# Nanobody substitutions against a Hymenobacter NIPSNAP domain-containing protein

The target was a NIPSNAP domain-containing protein from Hymenobacter, possibly a single domain of it.

Target sequence: MLAYSTFQTLSAAEQQAYVKTWGIFMVTRPVGSFIVDLYFLEAGYYCEVWRQLPSTSVAFLRPFTEQAGLYPYLALINLPQDMLA

The binder was a 126-residue nanobody (VHH), numbered here sequentially along the chain rather than by an antibody scheme.

Starting sequence: QVQLVESGGGPVEAGGSLRLSCAASGRTSGILLMAWFRQAPGKEREFLSVLLFRLNSISIADSVKGRFTMSRDPAKITVYLQMNGLKPEDTAVYYCAARSRSQRRRIPGGSLFGDWGQGTQVTVSS

The two are predicted to dock like this:
């Protein structure tokens, strides 16, 4: 399993292939015109795969290590607490 | 499949403390995350804290940071929520949730957590 620092040195294509092979799918969320898939890597980090709708082609990946990065997925269970009713 | 049972709720006076427990049973070897949520009457379920079980990595929601702490038993699949400085607005049903490695892919907008306890009531009087 690649450490987070090594994963960050890979090209976008290499990161995508690595996540497809070794990533544990967690959950999907919609964000505007994107669909975002969250993966966990057992070396101790996460990676989002952002795909542009309607083509579903991969637009970019967003790796992160901090559990605070999970907040958008946890908010799918909580009401949007933005004051906008 | 994982079964979760919360305990430790009850009535408490404002300013008081409670410690909630969540015991996991069943297919616990695949658990990746365990979390605490709460739901107050008439409100949506609110995230409180999450633990990445094998790395013992914890995150606490900003709304309760400094008052609530999450921990785990090193010998068993049990997590705790220590709640200090309780306020009437903390009155809610508190839920434990788990995410297992083997959960199926979910449709967009689905939940990160697939297993939920039945909850334990916390009532904070003023």
């Amino acid at each position: 399993m690649l450490a987070y620092s090594t994963f960050q040195t890979l090209s976008a294509a290499e990161q995508q292939a690595y996540v497809k092979t070794w990533g544990i799918f967690m959950v999907t969320r919609p964000v505007g015109s994107f669909i975002v898939d969250l993966y966990f890597l057992e070396a101790g980090y996460y990676c989002e795969v952002w795909r542009q709708l309607p083509s579903t082609s991969v637009a970019f990946l967003r790796p992160f290590t901090e559990q605070a990065g999970l907040y958008p997925y946890l908010a799918l269970i909580n009401l949007p607490q933005d004051m906008l009713a | 499949q994982v079964q979760l049972v919360e305990s430790g709720g009850g009535p408490v006076e404002a300013g008081g403390s409670l410690r909630l427990s969540c015991a996991a049973s069943g297919r616990t070897s695949g658990i990746l995350l365990m979390a605490w949520f709460r739901q107050a009457p008439g409100k949506e379920r609110e995230f409180l804290s999450v633990l990445l079980f094998r790395l013992n990595s914890i995150s606490i929601a900003d709304s309760v940071k400094g008052r609530f702490t999450m921990s785990r038993d090193p010998a068993k699949i049990t997590v705790y929520l220590q709640m200090n400085g309780l306020k009437p607005e903390d009155t809610a049903v508190y839920y434990c949730a788990a995410r297992s490695r083997s959960q199926r892919r979910r449709i967009p907008g689905g939940s990160l957590f697939g297993d939920w306890g039945q909850g334990t009531q916390v009532t904070v009087s003023s």

The site combined a strand region around target M26 and F40, a turn near E42, and a helical stretch from Q67 toward I77. All structures and effects below came from computation, and none from experiment.

## Trial 1: L32F/S111T

The L32F/S111T change was predicted to help binding. In CDR1, F32 kept the leucine's contacts with target M26 and F40, and its aromatic ring may have filled that hydrophobic patch better. In CDR3, T111, like the serine, only grazed the target. Elsewhere, binder F47 reached target Y71 and binder S57 gained a side-chain hydrogen bond to target Q67, while binder W116 left target I77. Neither substitution could be credited alone, and both entered the baseline.

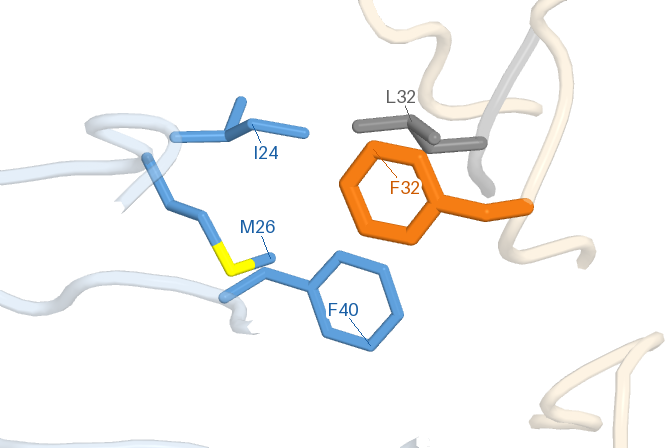
L32F beside target I24, M26 and F40, with the old side chain gray, the new one orange and target residues blue. Each close-up shows one of several predicted models, with close polar atoms joined by dashes; only those that persist from model to model count as bonds in the text.

## Trial 2: L55P/S57G

L55P/S57G on the target: a large predicted impairment. In CDR2, P55 still lay against target G44, but G57 replaced the serine's side-chain bond and packing at target Q67 with only a backbone hydrogen bond. Binder L52 also moved from target F40 and G44 to Y46. A stiff proline near a flexible glycine may have reshaped the loop. The pair was dropped.

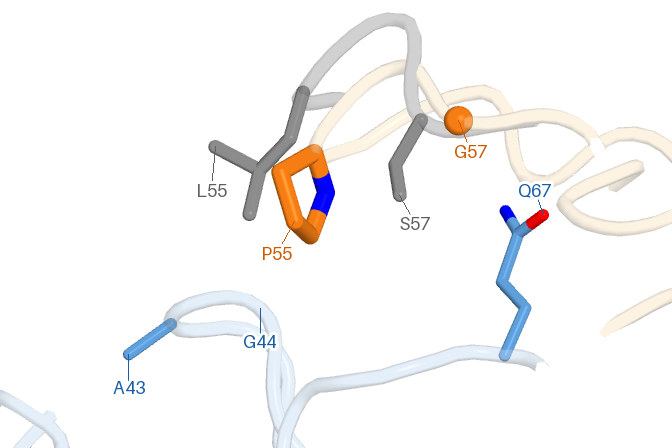
L55P/S57G with target A43, G44 and Q67.

## Trial 3: L33A

Binding-wise, the L33A variant was predicted to be severely impaired. In the baseline, CDR1 residue L33 rested against target L70; with alanine, no reliable binding mode emerged. A methyl group was probably too small to fill the leucine's space or support the neighbouring loops. L33 stayed.

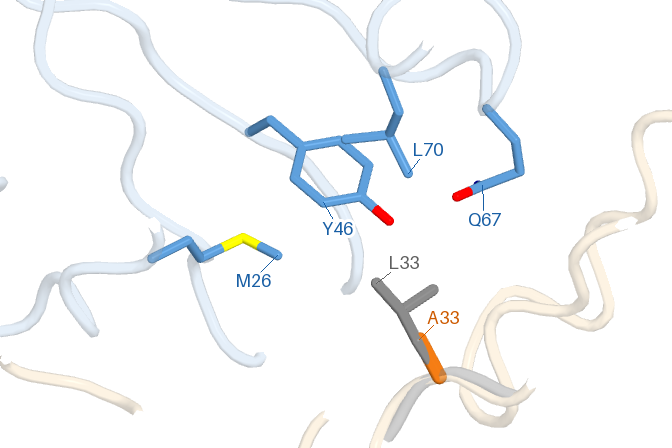
L33A laid onto the baseline pose, with target M26, Y46, Q67 and L70.

## Trial 4: R54P

With R54P introduced, the predicted affinity for the target fell sharply. R54 in CDR2 had hydrogen-bonded to the backbone of target E42, whereas proline made no lasting contact. Proline cannot donate a hydrogen bond and restricts the backbone, and either property could explain the loss. R54 was retained.

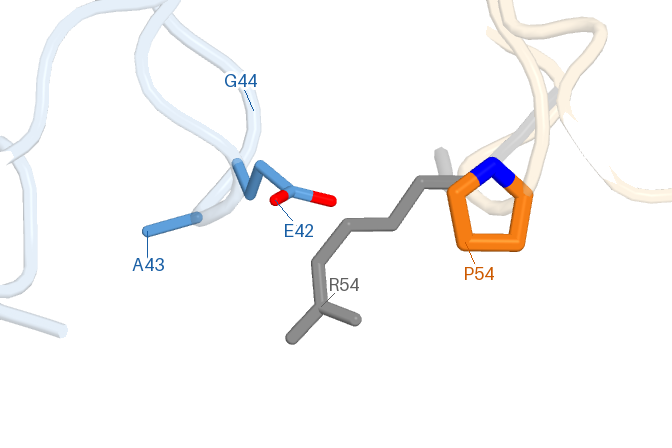
R54P with target E42, A43 and G44.

## Trial 5: Q103F/L112V

The Q103F/L112V change was predicted to hurt binding badly. In CDR3, Q103 had no persistent contact, and F103 merely brushed target L84. L112 had lain against target M26 and L74, but the binder shifted and V112 met target I35 and T56 instead. The shorter valine may have failed to hold the original seat, though the phenylalanine could also have contributed. Neither was kept.

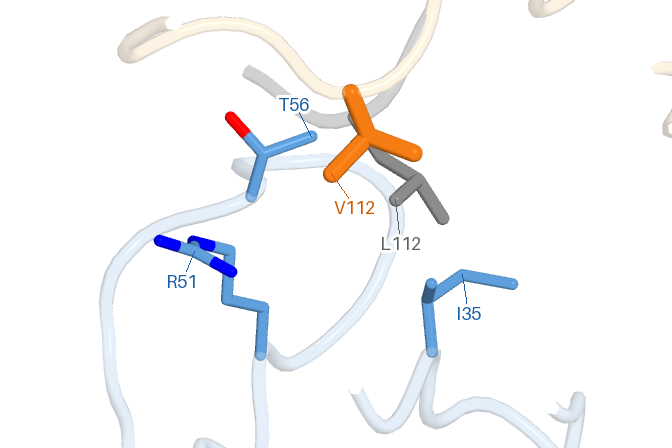
L112V with target I35, R51 and T56, the old binder laid onto the new pose.

## Trial 6: R99K

R99K on the target: a probable major impairment in the model. CDR3 residue R99 had hydrogen-bonded to the backbone of target F25 and M26 while lying against M26. With lysine, the binder could not be placed reliably. Since the charge was conserved, the strand edge probably required arginine's reach and its flat guanidinium group with several donors. R99 stayed.

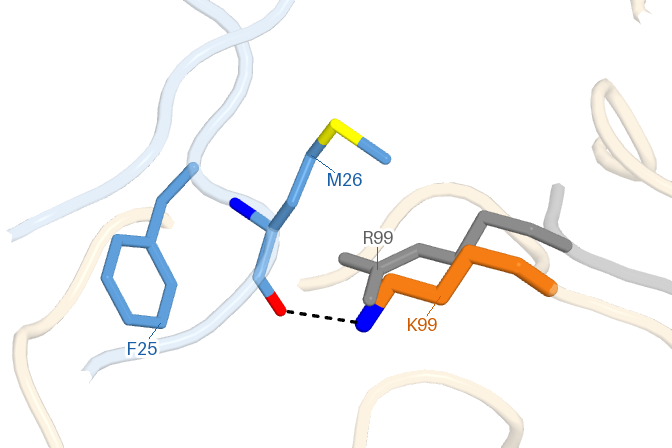
R99K with target F25 and M26.

## Trial 7: R101V

Binding-wise, the R101V variant was computed to be impaired. R101 in CDR3 had contacted target I24 and E42, forming a salt bridge with the latter. Valine preserved only the I24 contact, so the lost charge pairing was the likely cost. Binder W116 regained target I77, but the baseline remained ahead.

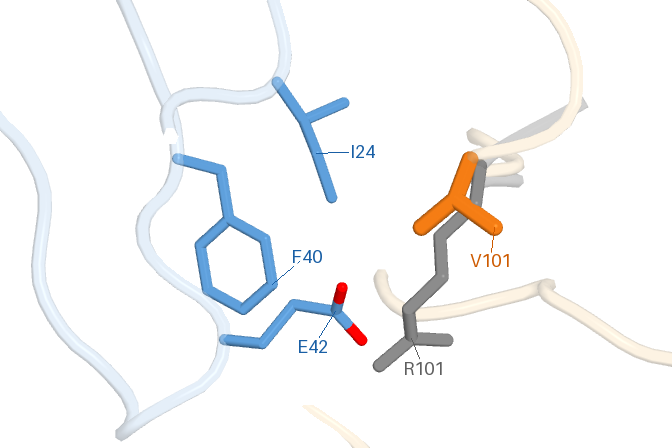
R101V with target I24, F40 and E42.

## Trial 8: F32M/G109V

With F32M/G109V introduced, the modelled affinity dropped steeply. M32 kept target M26 and F40 and added I24. In CDR3, G109 had skimmed target L79, P80, Q81 and L84, while V109 skimmed only L79 and L84. These contacts did not explain so large a loss; a branched valine may have strained a loop that needed glycine, or the aromatic ring at 32 may have been missed. Both were discarded.

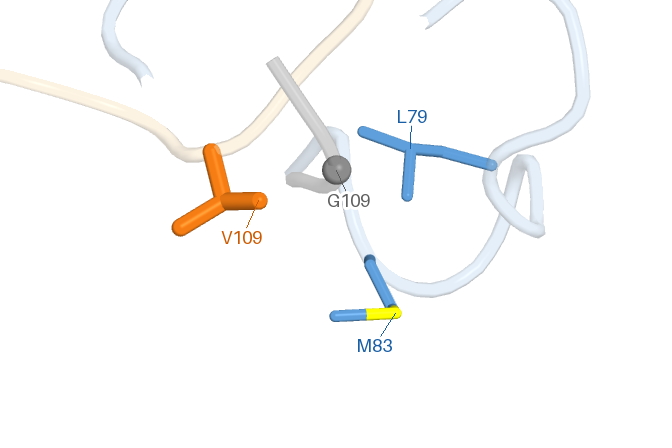
G109V with target L79 and M83, the old binder laid onto the new pose.

## Trial 9: F113P

The F113P change was predicted to hurt binding greatly. F113 in CDR3 had sat against target L74, and the proline variant yielded no dependable complex. Proline both removed a large hydrophobic surface and constrained the backbone, so the loop's shape may have suffered along with the contact. F113 was kept.

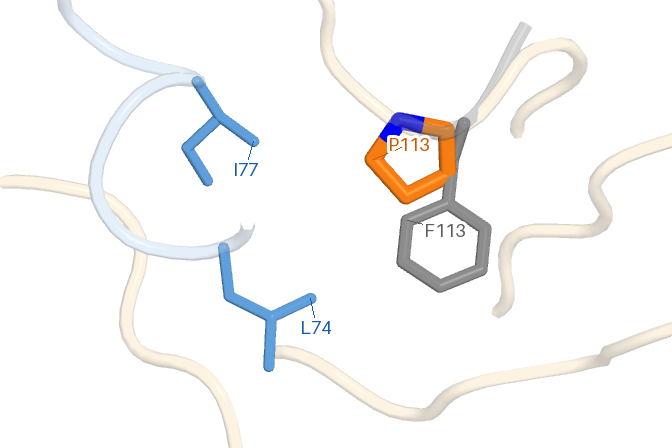
F113P laid onto the baseline pose, with target L74 and I77.

## Trial 10: L33A/R54P

L33A/R54P on the target: a large expected impairment. The pair removed the side chains that had met target L70 and the E42 backbone, and no credible pose was found. Each substitution had been damaging alone, and neither rescued the other. The baseline stood.

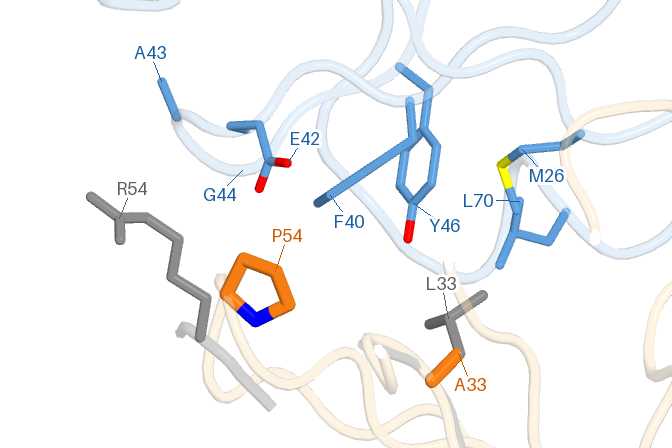
L33A/R54P laid onto the baseline pose, with target M26, F40, E42, G44 and L70 among the residues drawn.

## Trial 11: R99T/R106Y

Binding-wise, the R99T/R106Y variant was predicted to be heavily impaired. Both CDR3 arginines had engaged the same target strand, R99 at the F25 and M26 backbone and R106 against F25. The variant had no trustworthy placement. Threonine was probably too short to replace R99, which left the effect of R106Y unknown. Neither was adopted.

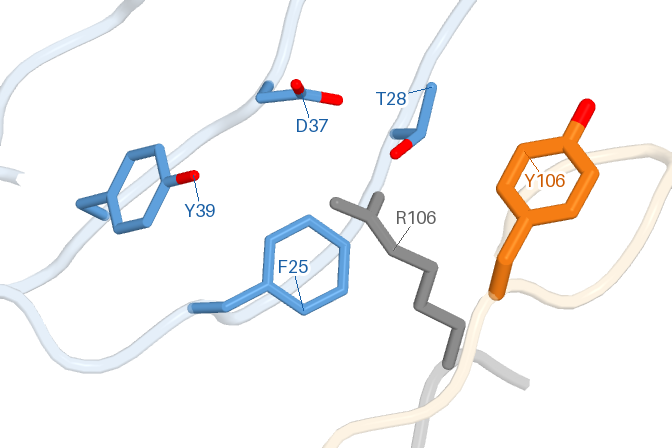
R106Y with target F25, T28, D37 and Y39.

## Trial 12: T111Y

With T111Y introduced, the predicted affinity rose. T111 had lightly touched target M26, V27 and I77, and tyrosine only brushed M26 and V27, so its own contacts did not explain the gain. However, the pose shifted: binder R105 settled against target F25, binder G109 formed a backbone-to-backbone hydrogen bond with target T28, and binder L112 left target M26. The larger ring probably acted indirectly by repositioning CDR3. Y111 joined the baseline.

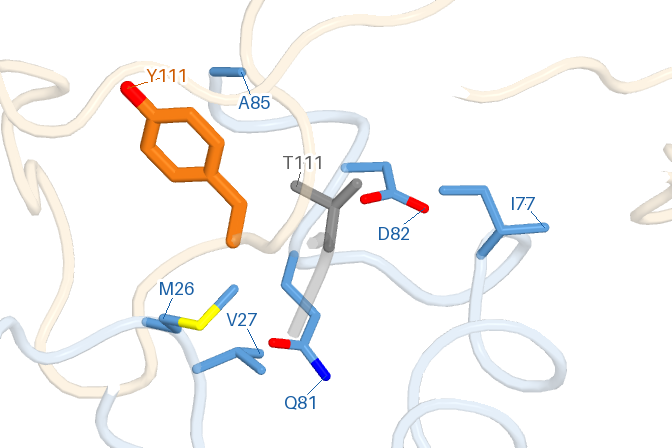
T111Y with target M26, V27, I77, Q81, D82 and A85.

## Trial 13: L52N/L55T

The L52N/L55T change was predicted to help binding. In CDR2, L52 had made only packing contacts with target F40, G44 and Q67. N52 stayed against Q67 and hydrogen-bonded to it, to Y46 and to the G44 backbone, suggesting that an amide suited this polar spot. T55 kept the contact with target G44.

Binder R54 also traded its bond to the target E42 backbone for a salt bridge with E42 and came to rest on F40 and G44, while binder F113 lost its packing against target L74. The individual contributions were not separated, and both substitutions were carried forward.

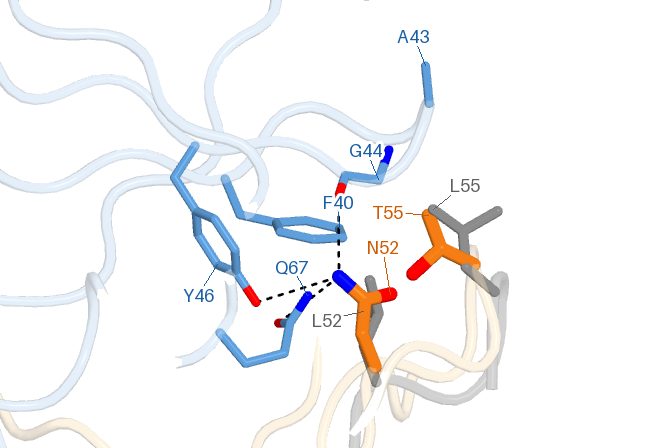
L52N/L55T with target F40, A43, G44, Y46 and Q67.

## Trial 14: Y111L/F113N

Y111L/F113N on the target: a severe predicted impairment. Y111 had only grazed target M26, V27, L76 and N78, and F113 only I77, yet replacing both left no convincing complex. The two aromatic rings may have supported the shape of CDR3 more than they gripped the target. The pair was rejected.

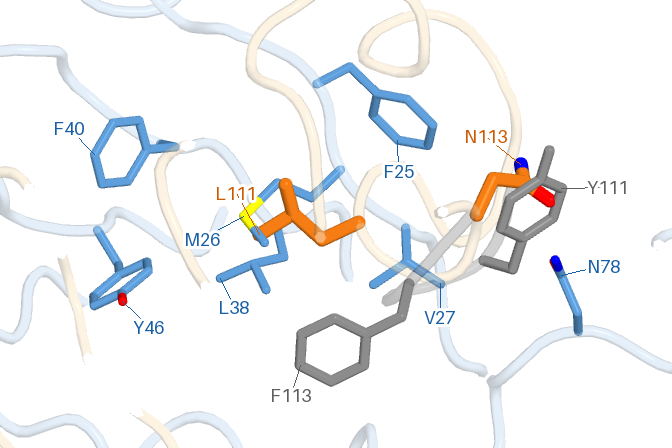
Y111L/F113N laid onto the baseline pose, with target M26, V27, L38 and N78 among the residues drawn.

## Trial 15: R99L/Y111F

Binding-wise, the R99L/Y111F variant was modelled as greatly impaired, with no reliable pose. Leucine's side chain could not supply the hydrogen bonds from R99 to the target F25 and M26 backbone, consistent with the other losses at that position. Y111F removed only a hydroxyl from a lightly contacting residue, and its effect could not be judged separately. The baseline was unchanged.

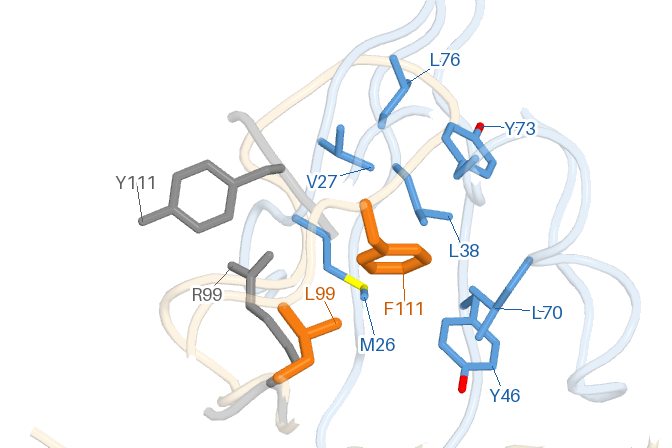
R99L/Y111F laid onto the baseline pose, with target M26, V27, Y46, Y73 and L76 among the residues drawn.

## Trial 16: R105P/G114I

With R105P/G114I introduced, the computed affinity fell sharply, and the binder found no well-defined position. R105 had rested on target F25, whereas G114 had no regular contact. Proline removed the long side chain at 105 and isoleucine added bulk at 114, so either could have distorted CDR3. Neither was kept.

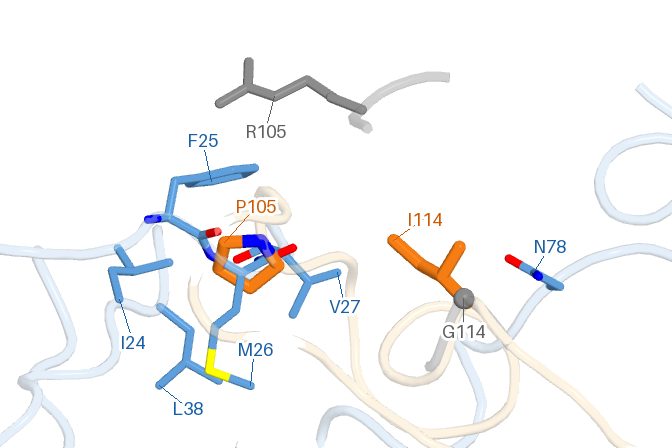
R105P/G114I laid onto the baseline pose, with target I24, F25, M26, V27, L38 and N78.

## The best design and what the target wants

The best design came from trial 13 and carried L32F, L52N, L55T and S111Y relative to the start. It was predicted to bind far better than the starting nanobody, with a confidently modelled interface.

Final sequence: QVQLVESGGGPVEAGGSLRLSCAASGRTSGIFLMAWFRQAPGKEREFLSVLNFRTNSISIADSVKGRFTMSRDPAKITVYLQMNGLKPEDTAVYYCAARSRSQRRRIPGGYLFGDWGQGTQVTVSS

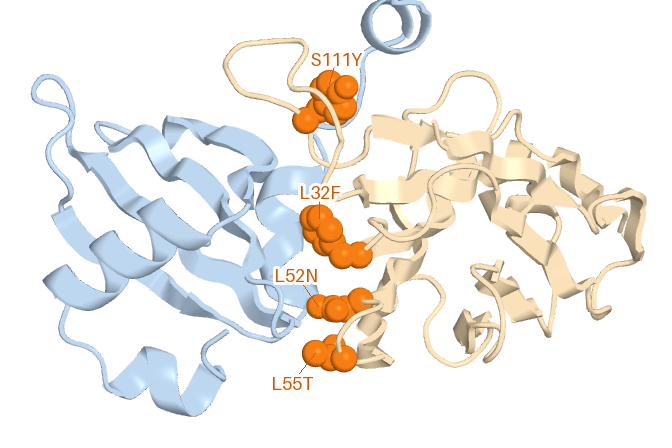
The final complex, with the target pale blue, the binder pale orange and side chains that differ from the start as orange spheres.

Along the target strands, the predictions favored arginine at binder position 99 for the F25 and M26 backbone, and a positive side chain at 101 for E42. The best design also placed binder F32 on target M26 and F40, R105 on F25, and the G109 backbone against T28.

In CDR2, they favored hydrogen-bonding side chains: binder N52 for target G44, Y46 and Q67, S57 for Q67, and R54 as a second partner for E42. Binder S59, which was never varied, bonded to target Y71.

The target's helical side was met by hydrophobic groups. Binder L112 covered target Y73, L74 and I77 and made a backbone bond with L76, while framework F37, R45, F47 and W116 together covered Y71, L74 and I77. Bulky binder residues L33, Y111 and F113 were also favored despite little direct contact in the final model, perhaps as loop supports.

The predictions argued against replacing R99, even with lysine, shrinking L33, removing the charge at 101, or placing proline at 54 or 113. Other prolines and the replacement of loop glycines also fared poorly, although only in paired substitutions.